User: The target is cobalt-precorrin-5A hydrolase from Tissierella carlieri, possibly just one domain: MEDAETIMTMMVNGKRIGFYSEMEAVIDYKNIVIFKSLEDVRDIQGIIAVTSRDIVSIDIPRAVLRPKNINIGIGCRRYAEGYKVIEAIKAELKENNLSEKSIKAIGTIEAKKDEAGIIKAAHYFNCPLKIFTAEEIREVEDRFEKSDFVKAAVGVYSVSEPCAYLLGGNMRTYKIKHDGITISIAVEVYDG

The starting design is a 63-residue minibinder: MTKKEKKLLKILENFSDPAKKVLLLGPIFGTSSKTFKKLIKYFPKEFLKDDKALNEYIEFIDE

Co-folded model of the target and the binder:
Amino acid sequence: MEDAETIMTMMVNGKRIGFYSEMEAVIDYKNIVIFKSLEDVRDIQGIIAVTSRDIVSIDIPRAVLRPKNINIGIGCRRYAEGYKVIEAIKAELKENNLSEKSIKAIGTIEAKKDEAGIIKAAHYFNCPLKIFTAEEIREVEDRFEKSDFVKAAVGVYSVSEPCAYLLGGNMRTYKIKHDGITISIAVEVYDG
Amino acid sequence: MTKKEKKLLKILENFSDPAKKVLLLGPIFGTSSKTFKKLIKYFPKEFLKDDKALNEYIEFIDE
């Protein structure tokens, strides 16, 4: 039995259901209680959460809806192993309290378009891989720290940060290194 | 189990588990609202591709 079915059954039976969302809501259904914080949930029989956050377990019936709104920019050394790319992404998301189920897209530079490790990561997370040209990256690279090492290797001063930025959203992390893998995260927010 | 609950569970059999979660947004915002339509674009489109089953769900919620 799914938590969604339990919550839906409760709703049609007039049970008191909490609703948490990072966006503003106008509620059209009776017995829905809006909460601004998952830590303040009380006096409800079930909860609906719409969030890309990695939430702590709640001891009542729940439905957690994961919008696809996390964009990840990746740079890596040649022949980076796919499992290491996947683990680096998971580690950065967990460190930032973000759910991997909310990954919208992965981006990298055209010089890395055929990197098996990055391709495997996109398949693992079931998200598209977006390839940016050096020209696209150059248009935004001045916003970020420049690396002469990266320039020598791929012809632009930065990869992961421009790619996350070009995918869209608000930057949550800037260039983080994981054993030869560089990751940056941007998150789109619903502004309504 | 009530008659209403049985009907709901039968309708929900036509949807995957991820799709059932998206359906929760219908009663909350109203299935015709701008908020509902904007929010569902952050979920895979294939979740709601069964037009017949989706119409049955909408009719049930609107009862």

How does it sit?

Expert: The structures and binding effects described here are all computed, not measured. The binder's first helix lies against the helix bearing target E5 and M8. Its second lays L24, L25, I28 and F29 across a hydrophobic patch including target I7, M11, F19, I48 and L65. Binder Y42, F43 and P44 follow target L65 to K68.

User: What happens in a trial of E to N at position 5 and F to V at position 29?

Expert: The pair is predicted to be deleterious. Binder E5 hydrogen-bonds to target N13, and binder F29 covers target F19 and A25. Shorter side chains may fall short, but the variant cannot be placed reliably.

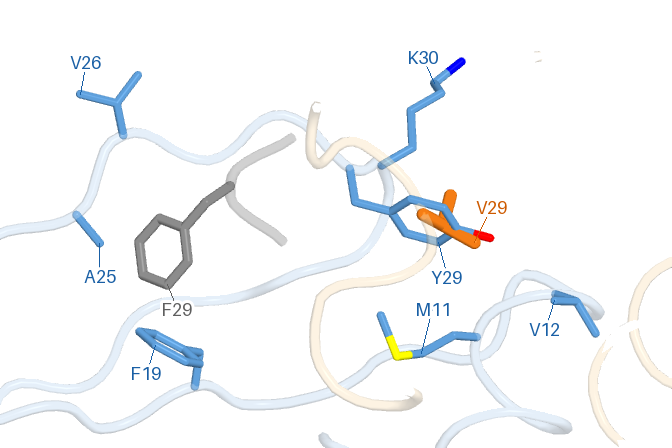
F to V at position 29, overlaid on the earlier pose near target F19 and A25, with the old side chain gray, the new orange and the target blue. In every panel, a dashed line is a polar contact in that particular model; a bond that most other predictions lack is treated as absent in the text.

User: And L to V at position 39 with Y to S at position 42?

Expert: These are also predicted to be deleterious. Binder L39 touches target M23, while binder Y42 meets target P67, N69 and Y190. Both replacements offer less surface, though an uncertain pose leaves the cause open.

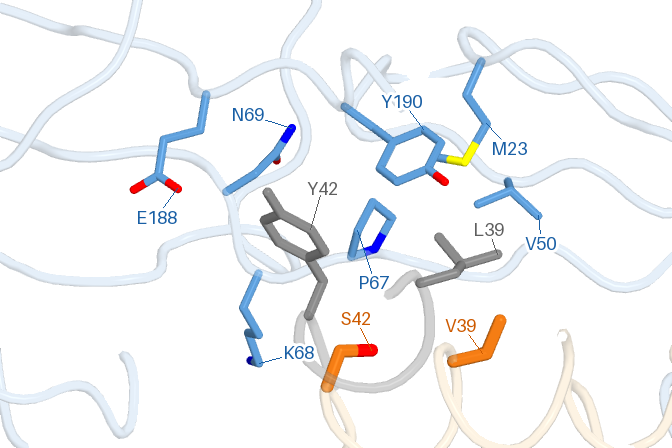
L to V at position 39 and Y to S at position 42, overlaid on the earlier pose near target M23 and Y190.

User: What about K to Q at position 21 and P to L at position 27?

Expert: The prediction is deleterious. Originally, binder K21 hydrogen-bonds to the backbone of target V64, and binder P27 touches target M11 and Y29. No dependable arrangement emerges to show what replaces those contacts.

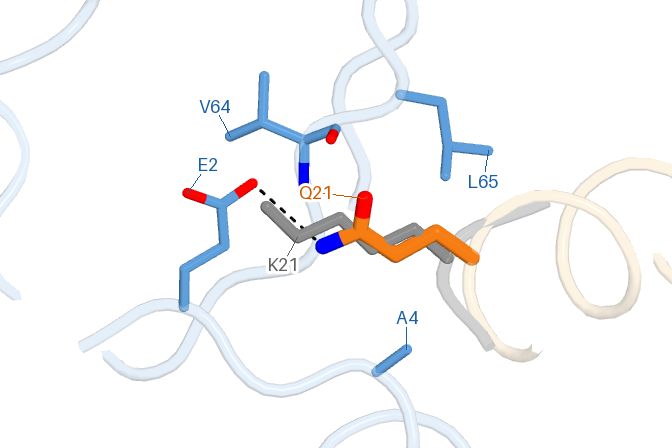
K to Q at position 21, near target V64 and L65.

User: Suppose we combine T to Y at position 35, Y to M at position 42 and Y to M at position 57?

Expert: That is predicted to be deleterious. Binder T35 has no lasting contact, but the mutations remove the binder's rings beside target P67 and M8. With the placement unresolved, none can be singled out.

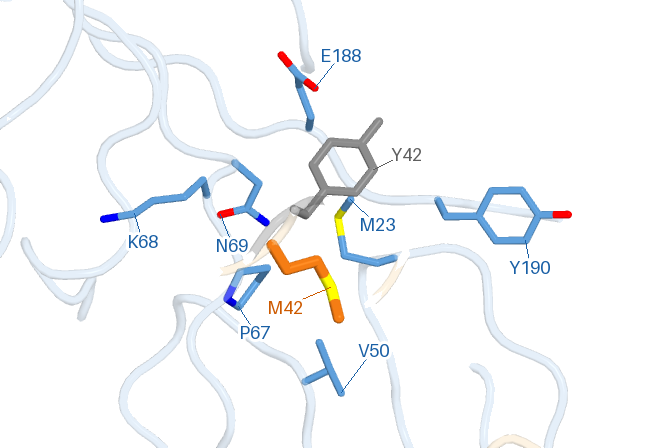
Y to M at position 42, near target P67 and Y190.

User: How do N to K at position 14 and F to A at position 15 fare?

Expert: They are predicted to be beneficial, making this the current lead. Neither position steadily touches the target before or after, so the effect is presumably indirect. Binder L25 gains target V50, while binder E5 loses target T9 and N13.

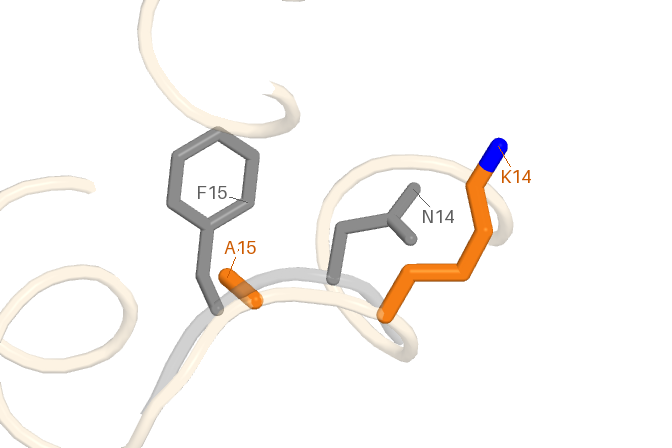
N to K at position 14 and F to A at position 15, with the old binder overlaid on the new pose and no target residue nearby.

User: What of P to F at position 27, F to M at position 29 and K to D at position 45?

Expert: Together they are predicted to be strongly beneficial, and all carry forward. Binder P27 has no stable contact by this stage, whereas F27 reaches target M8 and Y29, plausibly covering exposed hydrophobic surface. Binder position 29 trades target M11, Y29 and a backbone bond with D28 for A25. Position 45 stays clear of the target. The credit cannot be divided.

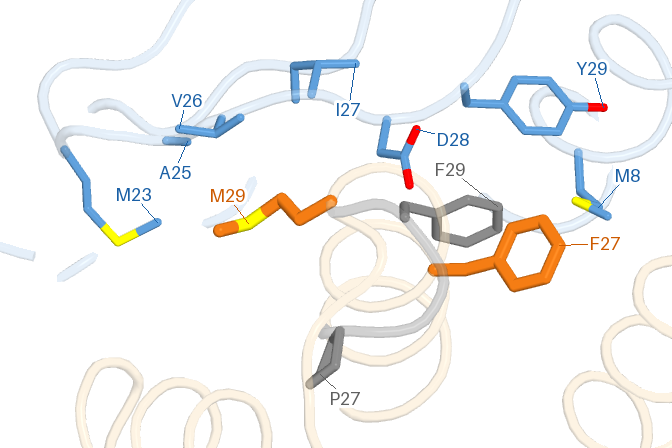
P to F at position 27 and F to M at position 29, among target M8, A25 and Y29.

User: And I to L at position 28 with F to L at position 43?

Expert: A strongly deleterious effect is predicted. Binder L28 keeps the isoleucine's backbone bond with target D28 and gains target I32, but loses F19 and I27. Binder F43 spans target V50, L65, R66 and P67, whereas leucine retains only L65. Shape probably matters here, beyond hydrophobicity.

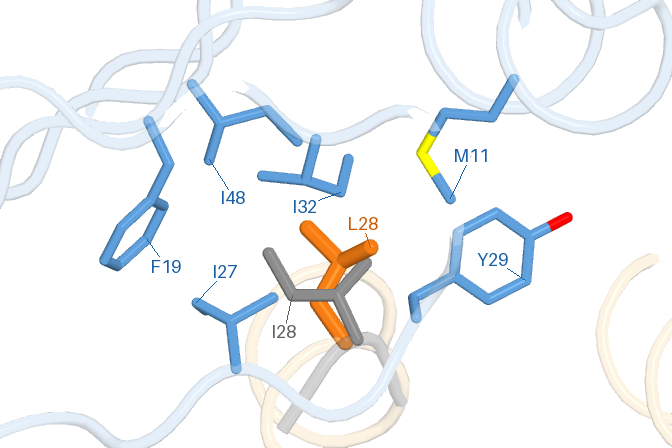
I to L at position 28, among target F19, I27 and I32.

User: What do L to A at position 12 and P to E at position 18 do?

Expert: They are predicted to be beneficial and join the current lead. Binder A12 keeps the leucine's contact with target M8 but gives up target E5, and position 18 forms no steady contact either way. Binder K20 also loses its salt bridge to target E5, so the contacts do not explain the gain.

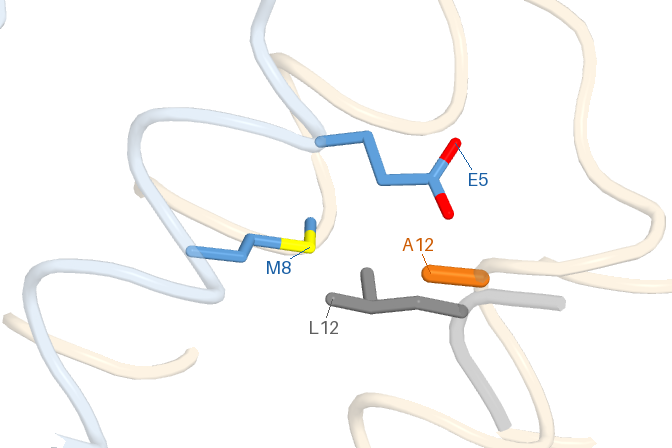
L to A at position 12, beside target E5 and M8.

User: How about K to Y at position 20 and V to F at position 22?

Expert: This pair is predicted to be strongly deleterious. Binder Y20 adds target M8 to the lysine's contacts with A4 and E5, and binder F22 rests on target L65, which valine only grazes. Binder A12 loses target M8. The rings may crowd the interface, and losing a positive charge beside target E5 could also hurt.

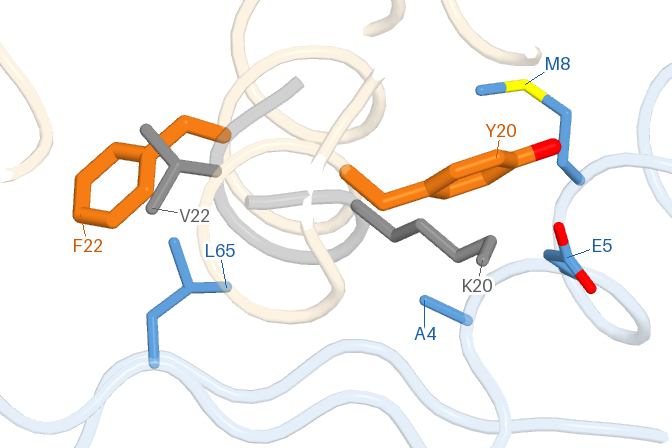
K to Y at position 20 and V to F at position 22, near target E5, M8 and L65.

User: And F to Y at position 43 with E to H at position 46?

Expert: The predicted effect is neutral, so neither is kept. Binder Y43 preserves the phenylalanine's contacts, suggesting room for a hydroxyl. Binder position 46 only brushes target N126 in either form.

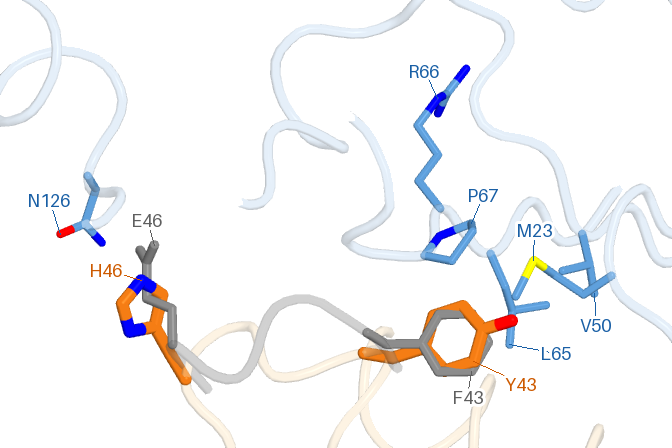
F to Y at position 43 and E to H at position 46, near target L65, P67 and N126.

User: What about M to Q at position 29 and Y to F at position 42?

Expert: These are predicted to be neutral, leaving the current lead unchanged. Binder Q29 keeps target A25 and adds a hydrogen bond to the backbone of target V26, with no evident payoff. Binder F42 retains target M23, Y190 and the backbone bond with K68, so the hydroxyl seems dispensable.

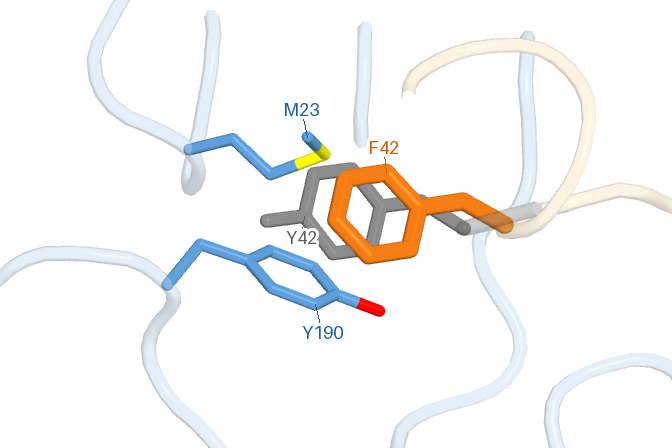
Y to F at position 42, beside target M23 and Y190.

User: Take L to F at position 24, F to Y at position 27 and G to K at position 30?

Expert: The combination is predicted to be deleterious. Binder F24 touches the same target residues as leucine, I7, M8, M11 and I48, perhaps fitting less comfortably. Binder Y27 keeps target Y29 but loses M11. Binder K30 hydrogen-bonds to the backbone of target D28, which glycine scarcely reaches, without rescuing the design.

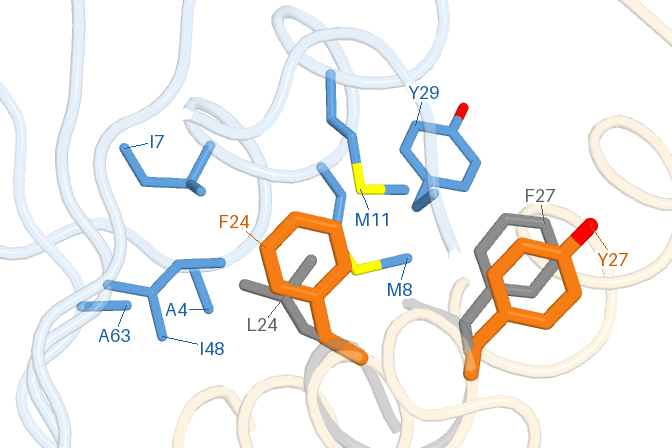
L to F at position 24 and F to Y at position 27, among target I7, M11, Y29 and I48.

User: And L to R at position 24 with L to F at position 25?

Expert: The prediction is strongly deleterious. Binder L24 occupies that hydrophobic patch, and binder L25 adjoins target F19, V50 and L65. Burying a charge beside a bulkier ring is probably costly, though the variant's position is too uncertain to tell.

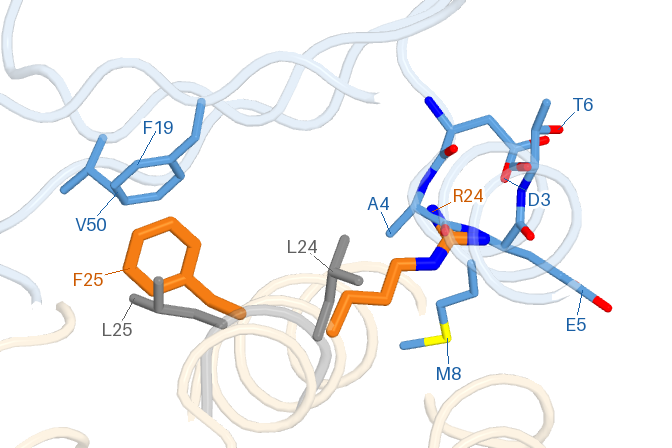
L to R at position 24 and L to F at position 25, overlaid on the earlier pose near target M8, F19 and V50.

User: What follows from L to M at position 39, F to Y at position 43 and P to F at position 44?

Expert: They are predicted to be deleterious. Binder M39 meets target M23 more fully, but binder Y43 keeps only target P67, and binder position 44 lets go of target K68. Binder Y42 also loses its backbone bond to that lysine. Since Y43 is tolerated earlier, losing the proline may be what unsettles this loop.

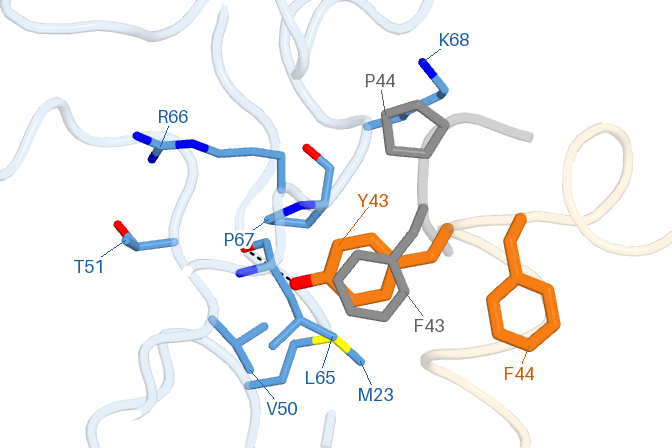
F to Y at position 43 and P to F at position 44, near target P67 and K68.

User: And L to M at position 39 with Y to K at position 42?

Expert: This variant is predicted to be beneficial and becomes the current lead. Binder M39, like the leucine, only skims target M23. Binder K42 loses target Y190 but keeps M23 and the backbone bond with K68. A ring appears unnecessary there, although the contacts leave the improvement unexplained.

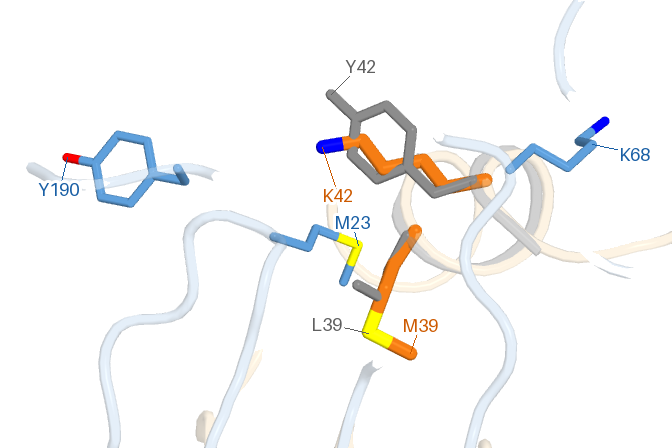
L to M at position 39 and Y to K at position 42, near target M23, K68 and Y190.

User: What about F to Y at position 27, I to V at position 28 and F to Q at position 47?

Expert: The set is predicted to be neutral and is not kept. Binder Y27 holds target M11 and Y29 this time. Binder V28 exchanges target F19 and I27 for I48, retaining the backbone bond with D28, so losing those contacts need not be costly. Position 47 remains off the interface.

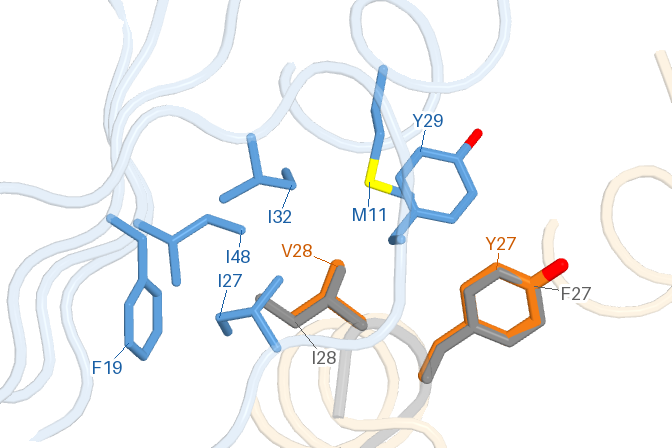
F to Y at position 27 and I to V at position 28, among target M11, F19, Y29 and I48.

User: Which design is best overall?

Expert: The current lead, predicted to bind far better than the start, with a confidently modelled interface: MTKKEKKLLKIAEKASDEAKKVLLLGFIMGTSSKTFKKMIKKFPDEFLKDDKALNEYIEFIDE

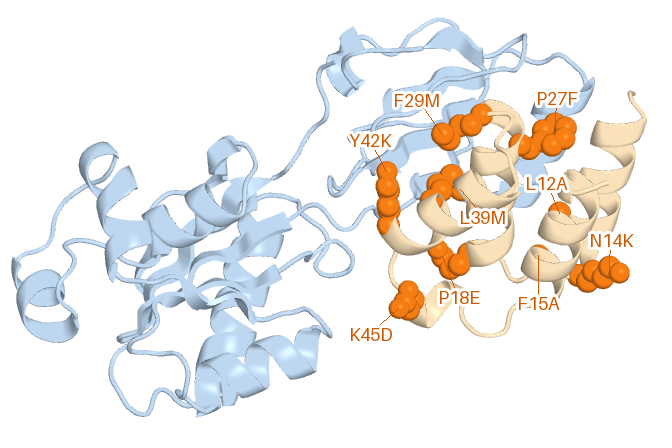
The final complex, target pale blue and binder pale orange, with mutated side chains as orange spheres.

User: What does this target want from a binder?

Expert: The predictions favor a hydrophobic second helix: binder L24 and L25 against target I7, M8, F19 and V50, an aromatic at position 27 against target M11 and Y29, and isoleucine or valine at 28, its backbone bonded to target D28. Alongside, binder K20 and K21 pair with target E5 and E2. A second anchor uses an aromatic at binder position 43 over target V50 and L65 to P67, followed by proline, with the backbone of position 42 bonded to target K68.

Because the mutations come in groups, the cautions are tentative. The predictions disfavor rings at binder positions 20 and 22, bulk or charge at 24 and 25, leucine at 28 and 43, and replacing P44.